# Fitting a nanobody to a helical face of the RNase P protein

A surface that mixes hydrocarbon with charge poses a double problem. A binder must cover the nonpolar groups closely without stranding the charged ones away from water. Here the surface was a helical face of the ribonuclease P protein component from a Terrabacteria-group bacterium, and the binder was a nanobody. All structures and binding outcomes were computed, not measured.

Target: MRRVVKREHRILKNEQFQNIIKNGKLTKTPLCYGYFAPNELETLRVGVAVSKKIGNAVTRNKIKRQIKAIVRPYIKTHTGDFIIVAKKEINNSSFGDLVDAIAKIFDSNGD

Starting nanobody: DVQLVESGGGLVQPGGSLRLSCAASESISSIKLLAWYRQGPGEQRELVAVIFSLGGTIYADSVKGRFTISRDNAKNMVYLLMSNLRPEDTAVYYCNRLRETPWGQGTQVTVSS

Modelled complex:
């Protein structure tokens, strides 16, 4: 089931989340930060963080859905743990800008 | 650098279909991301669809369910099949590598009301 971001491809525990942010390799883009740590699973796991400062729950959930949809194709080509943290600038960005930013994160690590 | 040439545009009625083609000057099998963009009158160029080397796809919300991007690595071609066309789909359509800057001439699609 590689075409859907299922539980096996999501970082679900807060402790894993915080550890990757503290210790992972950072890639900066105009719209988001990407944190990467290798894993022993030969699989891609992705976490998405959208702060309450970005917007209300509807806005944050829309952003999370967009990011997850863009990430899904990378399941076939990448492994490791990635956390994608939205920046405020994401609110004024195009869909294409977000696709470009996420591509930069995945070009840097995990393939 | 790979050169990408768009073709297949034309005048079409609302609800109609059209297939755009993008011919590459060299092998595309190693190109990870290929994309269609469009630019309507007085508008900024916007991403329409992306296709990955292994066949994964991403679509803008405005075209999801109506447009299909595909690639034929053997023929060095990228396609955009557009169905259920609407006047707001009127634009010049461009094929490009994601994050590459030289744009071709594009191909005009006009959906008449």
């Amino acid at each position: 089931m590689r075409r859907v971001v299922k539980r096996e491809h999501r970082i679900l525990k807060n402790e894993q989340f915080q550890n990757i942010i503290k210790n992972g390799k950072l890639t900066k883009t105009p719209l988001c930060y990407g944190y990467f740590a290798p894993n022993e699973l030969e699989t891609l796991r992705v976490g998405v963080a959208v702060s309450k400062k970005i917007g209300n729950a509807v806005t944050r959930n829309k952003i999370k859905r967009q990011i997850k949809a863009i990430v899904r194709p990378y399941i076939k080509t990448h492994t490791g743990d990635f956390i994608i943290v939205a920046k405020k600038e994401i609110n004024n960005s195009s869909f294409g800008d977000l696709v470009d930013a996420i591509a930069k994160i995945f070009d840097s690590n995990g393939d | 650098d790979v050169q990408l040439v768009e073709s297949g545009g034309g005048l079409v009625q609302p609800g109609g279909s059209l297939r755009l083609s993008c011919a590459a000057s060299e092998s595309i099998s190693s190109i990870k991301l290929l994309a269609w963009y469009r630019q309507g009158p007085g508008e900024q160029r916007e991403l329409v669809a992306v296709i990955f080397s292994l066949g994964g796809t991403i679509y803008a919300d405005s075209v999801k369910g109506r447009f299909t991007i595909s690639r034929d690595n053997a023929k060095n071609m990228v396609y955009l099949l557009m169905s259920n066309l609407r006047p707001e789909d009127t634009a010049v359509y461009y094929c490009n590598r994601l994050r590459e800057t030289p744009w071709g001439q594009g191909t005009q699609v006009t959906v008449s009301s």

Numbering runs sequentially along each chain rather than following an antibody scheme. At the start, the binder's framework residues L47 and A60 lay against the target's F95, with L47 also reaching G96 and V99. The three CDR loops supplied the remaining contacts. Each trial mutated the current lead, the best design so far, and was compared with it.

## 1. F52I and L98V

Together, F52I and L98V sharply lowered predicted affinity. The binder's F52, in CDR2, had rested on the target's P73 and Y74, and its L98, in CDR3, on the target's V99. With both shortened to β-branched residues, no reliable binding arrangement emerged. Lost nonpolar coverage was a plausible cause, though neither mutation could be singled out.

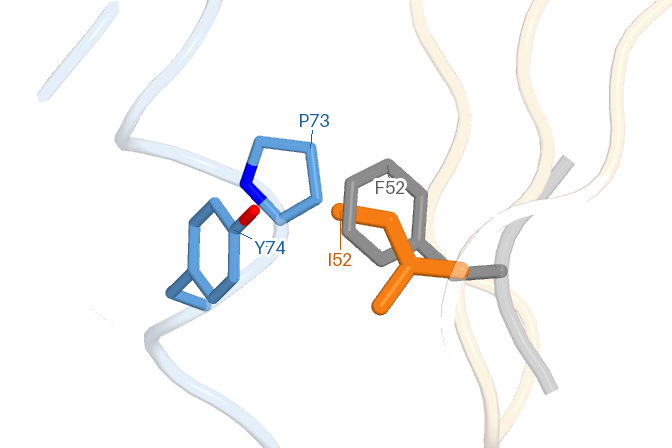
F52I near the target's P73 and Y74, with the old side chain gray, the new one orange and target residues blue. Throughout, dashed lines are the polar contacts of just the one model drawn; some don't hold up in repeat predictions, and the text doesn't count them.

## 2. G56D and R99S

G56D and R99S were assessed together, and the verdict was a predicted gain. In CDR2, glycine had only grazed the target's P73, whereas aspartate lay against P73 and K76 and formed a salt bridge with the lysine. In CDR3, serine gave up arginine's salt bridge to the target's D107 and hydrogen-bonded to D100, against which arginine had rested. Both mutations entered the current lead.

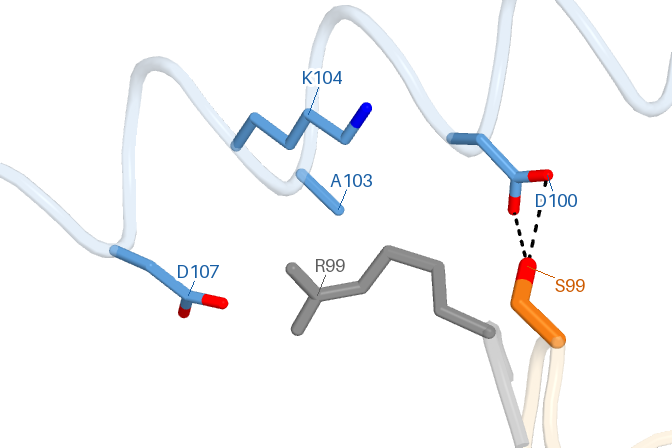
R99S beside the target's D100, A103, K104 and D107.

## 3. F52Y and L98R

With F52Y and L98R, predicted binding got worse. Tyrosine kept the ring contacts with the target's P73 and Y74. Arginine traded leucine's contact with the target's V99 for a salt bridge to D107, and the binder's I58 also lost touch with V99. Either the added hydroxyl or the uncovered valine may have been costly.

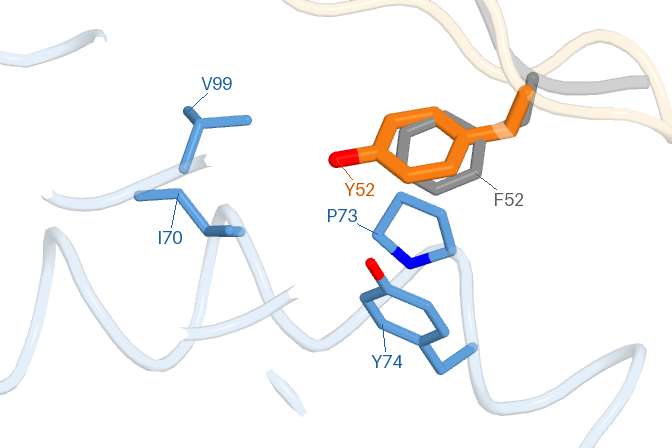
F52Y among the target's I70, P73, Y74 and V99.

## 4. K32E and L54V

K32E and L54V greatly reduced predicted affinity. In CDR1, lysine had brushed the target's D111, while glutamate only brushed T77. In CDR2, leucine had covered the target's K76 and T77, but valine reached only K76. Shorter reach, or an acid introduced near an acidic patch, could have explained the loss.

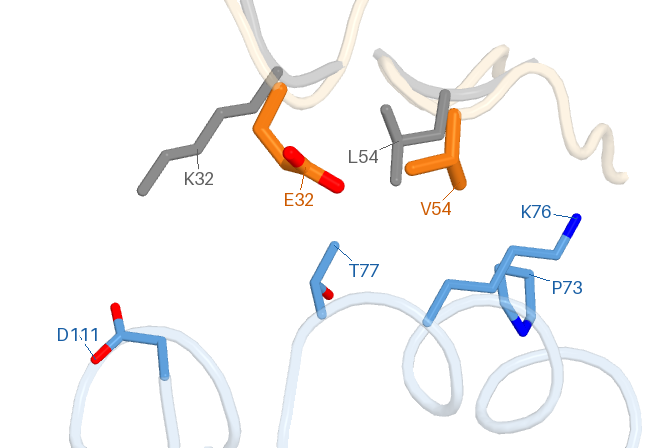
L54V and K32E with the target's P73, K76, T77 and D111.

## 5. F52L

For F52L alone, the verdict was a large predicted loss. The model no longer placed the binder with confidence. Leucine is hydrophobic too, so the target's P73 and Y74 probably favored the broad, flat face of an aromatic ring, a common partner for proline and tyrosine.

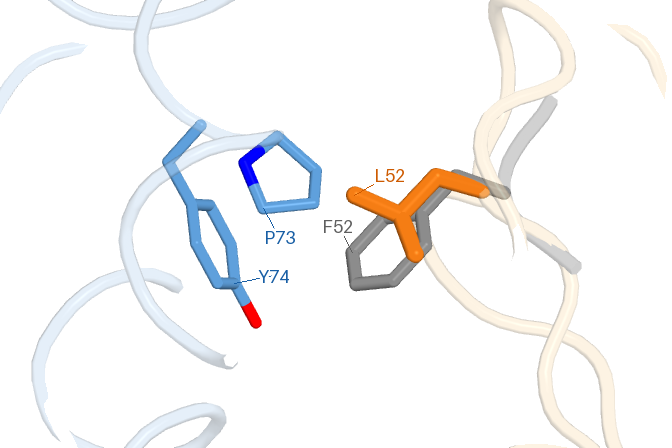
F52L beside the target's P73 and Y74.

## 6. L54V and L98G

When L54V was paired with L98G, predicted binding got much worse. The two leucines had covered the target's K76, T77 and V99, and without them no dependable complex was found. Glycine removes a side chain and can loosen a loop, but its effect could not be separated from that of valine.

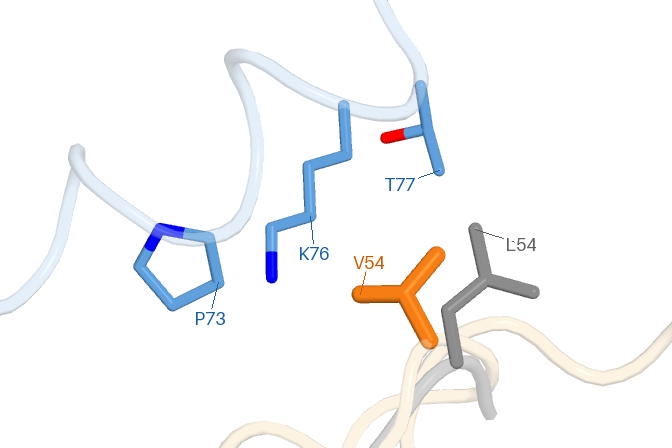
L54V near the target's P73, K76 and T77.

## 7. D56Y

D56Y lowered predicted affinity steeply. Aspartate had fitted against the target's P73 and paired with K76, whereas tyrosine left the binder's placement uncertain. Since glycine had been tolerated here, the missing charge was probably only part of the cause, and the ring may have been too bulky.

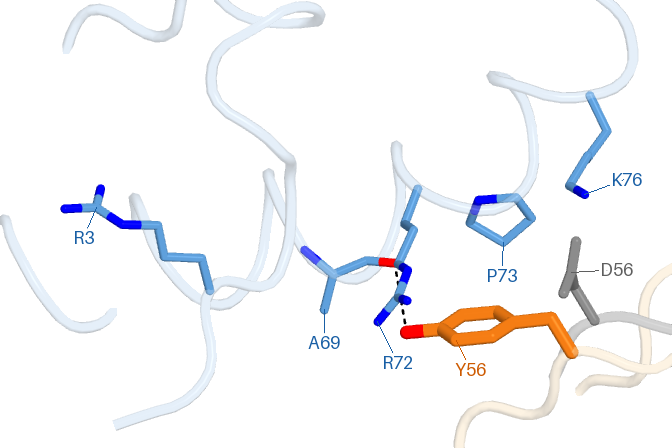
D56Y with the target's R3, A69, R72, P73 and K76.

## 8. K32T and L98R

The predicted verdict on K32T with L98R was roughly neutral, and the current lead stayed. Threonine settled against the target's Y74, replacing lysine's glancing contact with D111. Arginine left the target's V99 to lie along A103 and form a salt bridge with D107. The binder's Y37 gained a hydrogen bond to the target's D100, while its I58 lost contact with V99. These exchanges apparently balanced, so L98R was tolerable in some settings.

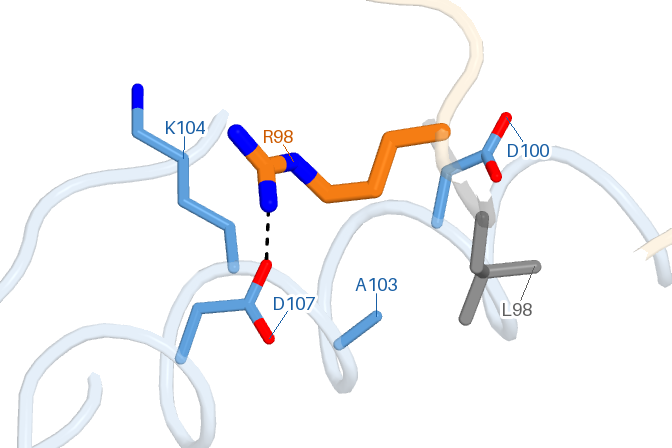
L98R near the target's D100, A103, K104 and D107, with the old binder laid onto the new pose.

## 9. I58V and T101E

With I58V and T101E, predicted binding improved. In CDR2, valine kept isoleucine's contacts with the target's I70 and F95 and touched P73 instead of V99. The binder's position 101, in CDR3, made no lasting target contact before or after. The contacts did not clearly explain the gain, and both mutations were carried forward.

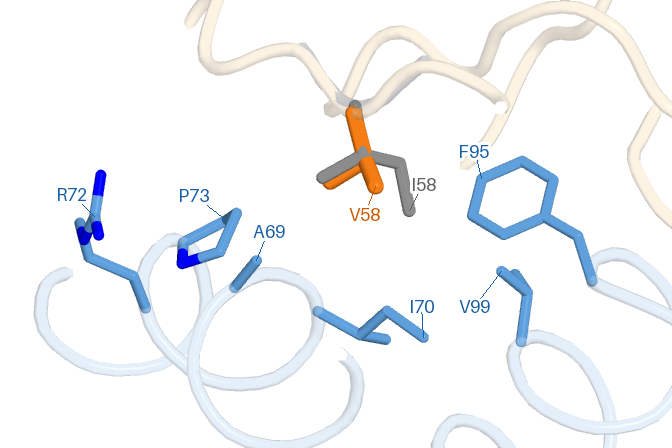
I58V among the target's A69, I70, R72, P73, F95 and V99.

## 10. K32R and L54V

K32R and L54V cut predicted affinity heavily. Arginine formed salt bridges with the target's D107 and D111, which lysine had scarcely reached. Valine touched the target's K76 as leucine had, but the binder's V58 lost contact with P73. Every design containing L54V had fared badly, casting suspicion on it, although it was never tested alone.

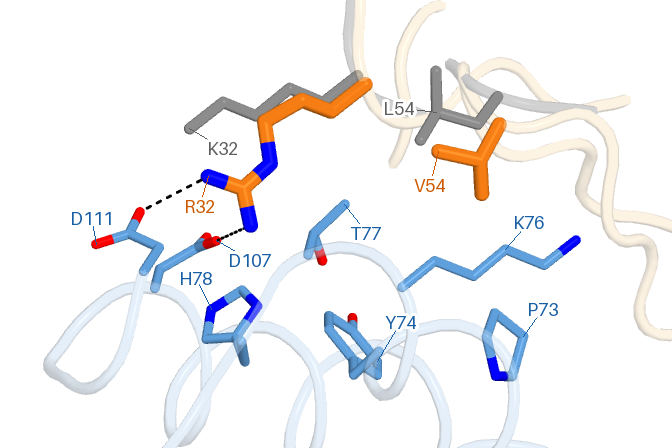
K32R and L54V with the target's P73, Y74, K76, T77, H78, D107 and D111.

## 11. L33R

L33R earned a verdict of predicted gain. This CDR1 leucine had only skimmed the target's Y74 and A103. Arginine formed a salt bridge with the target's D107, and the binder's neighboring K32 gained one too. A little-used hydrophobic position had apparently become a good partner for the carboxylate, and R33 joined the current lead.

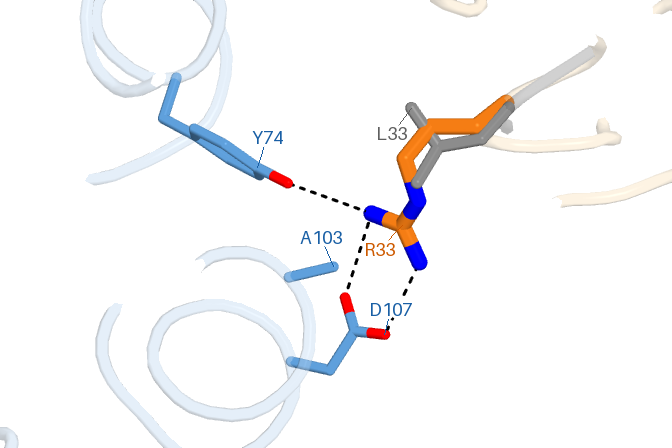
L33R beside the target's Y74, A103 and D107.

## 12. T57S and S99N

Under T57S and S99N, predicted binding stayed about where it was. The binder's position 57, in CDR2, had no persistent target contact with either residue, and asparagine preserved serine's hydrogen bond to the target's D100. Neither mutation was kept.

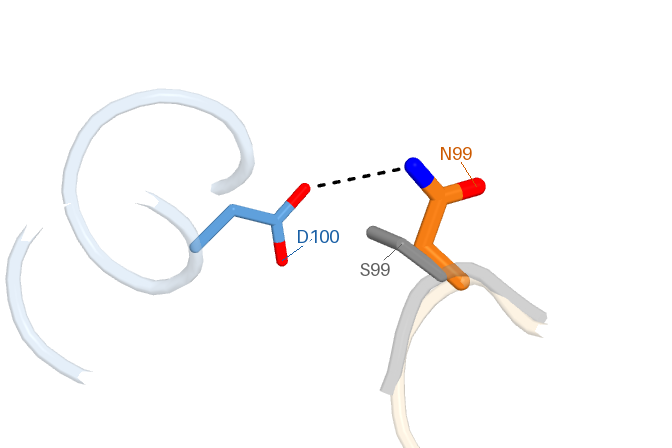
S99N next to the target's D100.

## 13. V58I and S99N

V58I and S99N left predicted affinity essentially unchanged and were not retained. Isoleucine added the target's V99 to valine's contacts with I70, P73 and F95, and the binder's L54 regained the target's T77. Asparagine again hydrogen-bonded to the target's D100. Either aliphatic residue seemed acceptable at position 58, hinting that T101E might have contributed to the gain in trial 9.

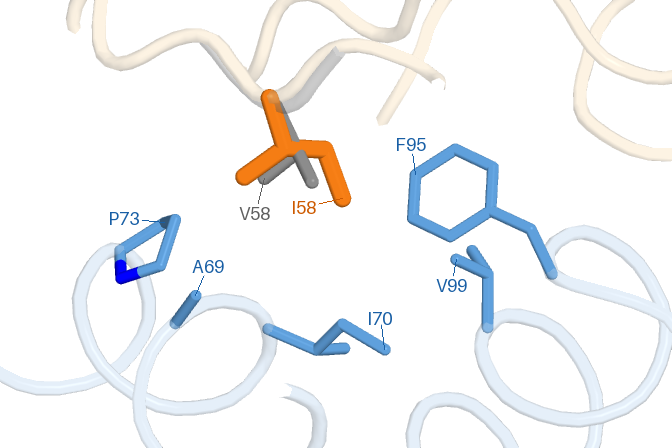
V58I among the target's A69, I70, P73, F95 and V99.

## 14. L98Y

On L98Y, the verdict was a predicted loss. Tyrosine kept leucine's contact with the target's V99, lay against D100 and hydrogen-bonded to both its side chain and backbone. The binder's L54 also picked up the target's T77. These added contacts did not explain the decline, though stripping water from polar groups can cost more than new hydrogen bonds repay.

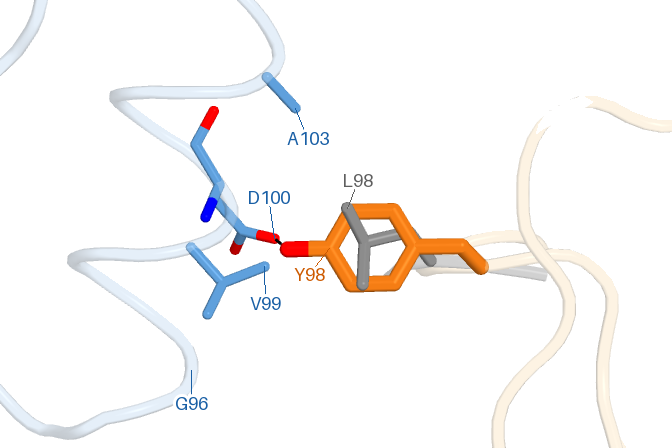
L98Y with the target's G96, V99, D100 and A103.

## 15. R33M

In the case of R33M, predicted binding weakened. Methionine rested on the target's A103 but could not replace arginine's salt bridge with D107. Both side chains are long and flexible, so charge was the likely source of arginine's advantage.

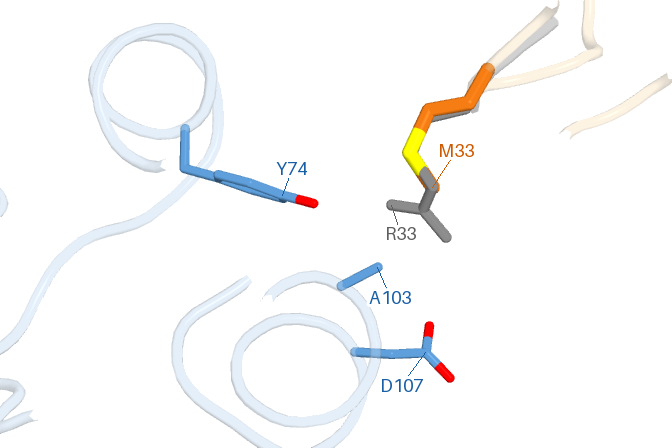
R33M near the target's Y74, A103 and D107.

## 16. S99R

S99R kept predicted affinity about the same, so serine stayed. The restored arginine lay against the target's D100 and formed salt bridges with D97 and D100 in place of serine's hydrogen bond. This position appeared tolerant, which suggested that G56D had supplied the gain in trial 2, although the background had since changed.

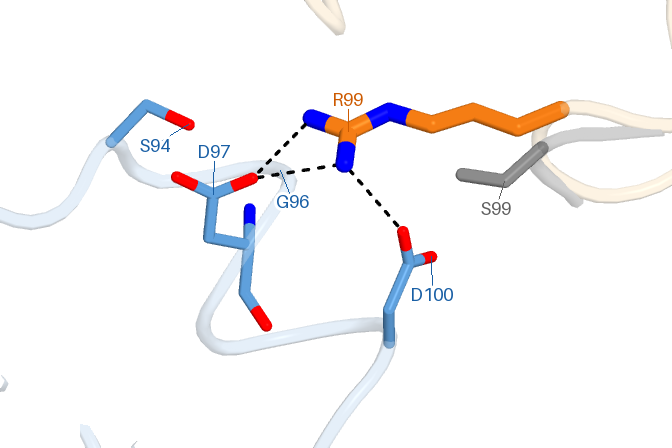
S99R with the target's S94, G96, D97 and D100.

## 17. R33E

For R33E, the verdict was a severe predicted loss. Glutamate hydrogen-bonded to the target's Y74 but placed a negative charge near D107, arginine's former partner. Repulsion would explain the order at this position, with positive ahead of neutral and negative well behind.

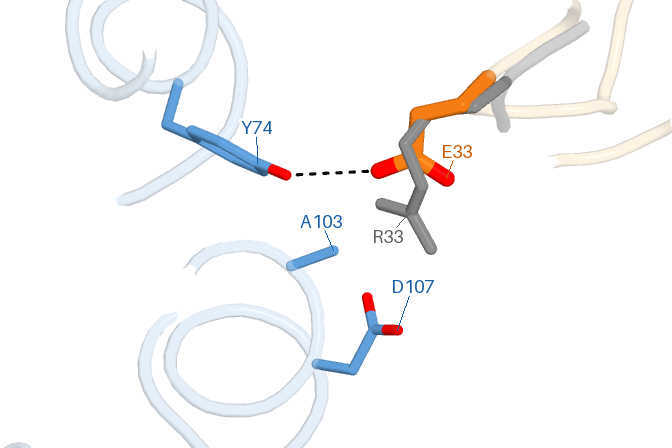
R33E beside the target's Y74, A103 and D107.

## What the predictions favored

The best design overall came from trial 11 and carried L33R, G56D, I58V, R99S and T101E. Its interface was modelled with confidence, and it was predicted to bind far better than the starting nanobody.

Final nanobody: DVQLVESGGGLVQPGGSLRLSCAASESISSIKRLAWYRQGPGEQRELVAVIFSLGDTVYADSVKGRFTISRDNAKNMVYLLMSNLRPEDTAVYYCNRLSEEPWGQGTQVTVSS

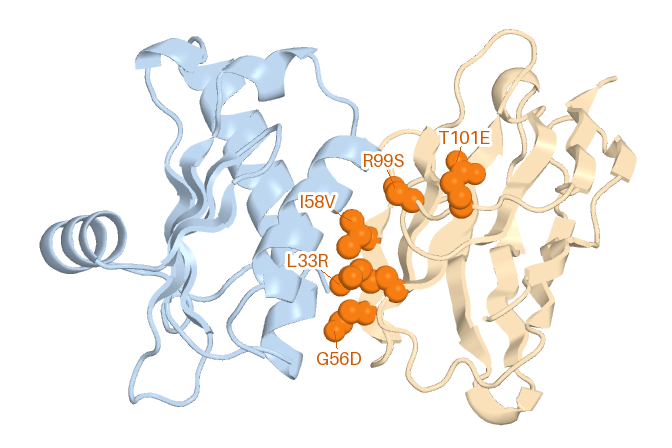
The final complex, with the target pale blue, the binder pale orange and side chains that differ from the start as orange spheres.

The predictions favored a nonpolar center flanked by complementary charges. The center needed an aromatic residue, preferably phenylalanine, at binder position 52 against the target's P73 and Y74. The binder's L47, A60 and L98, with valine or isoleucine at 58, covered the target's I70, F95 and V99, although the two framework residues were never varied.

On one flank, the target's K76 was well served by the binder's small, acidic D56, with L54 alongside. On the other, the target's D107 favored arginine at binder position 33, supported by K32. Binder position 99 accepted serine, asparagine or arginine facing the target's D100.

The predictions argued against aliphatic residues at binder position 52, tyrosine at 56 or 98, and loss or reversal of the positive charge at 33. Shortening L54 or L98 also looked risky, though only in paired mutations. Extra salt bridges and hydrogen bonds did not by themselves ensure better predicted binding.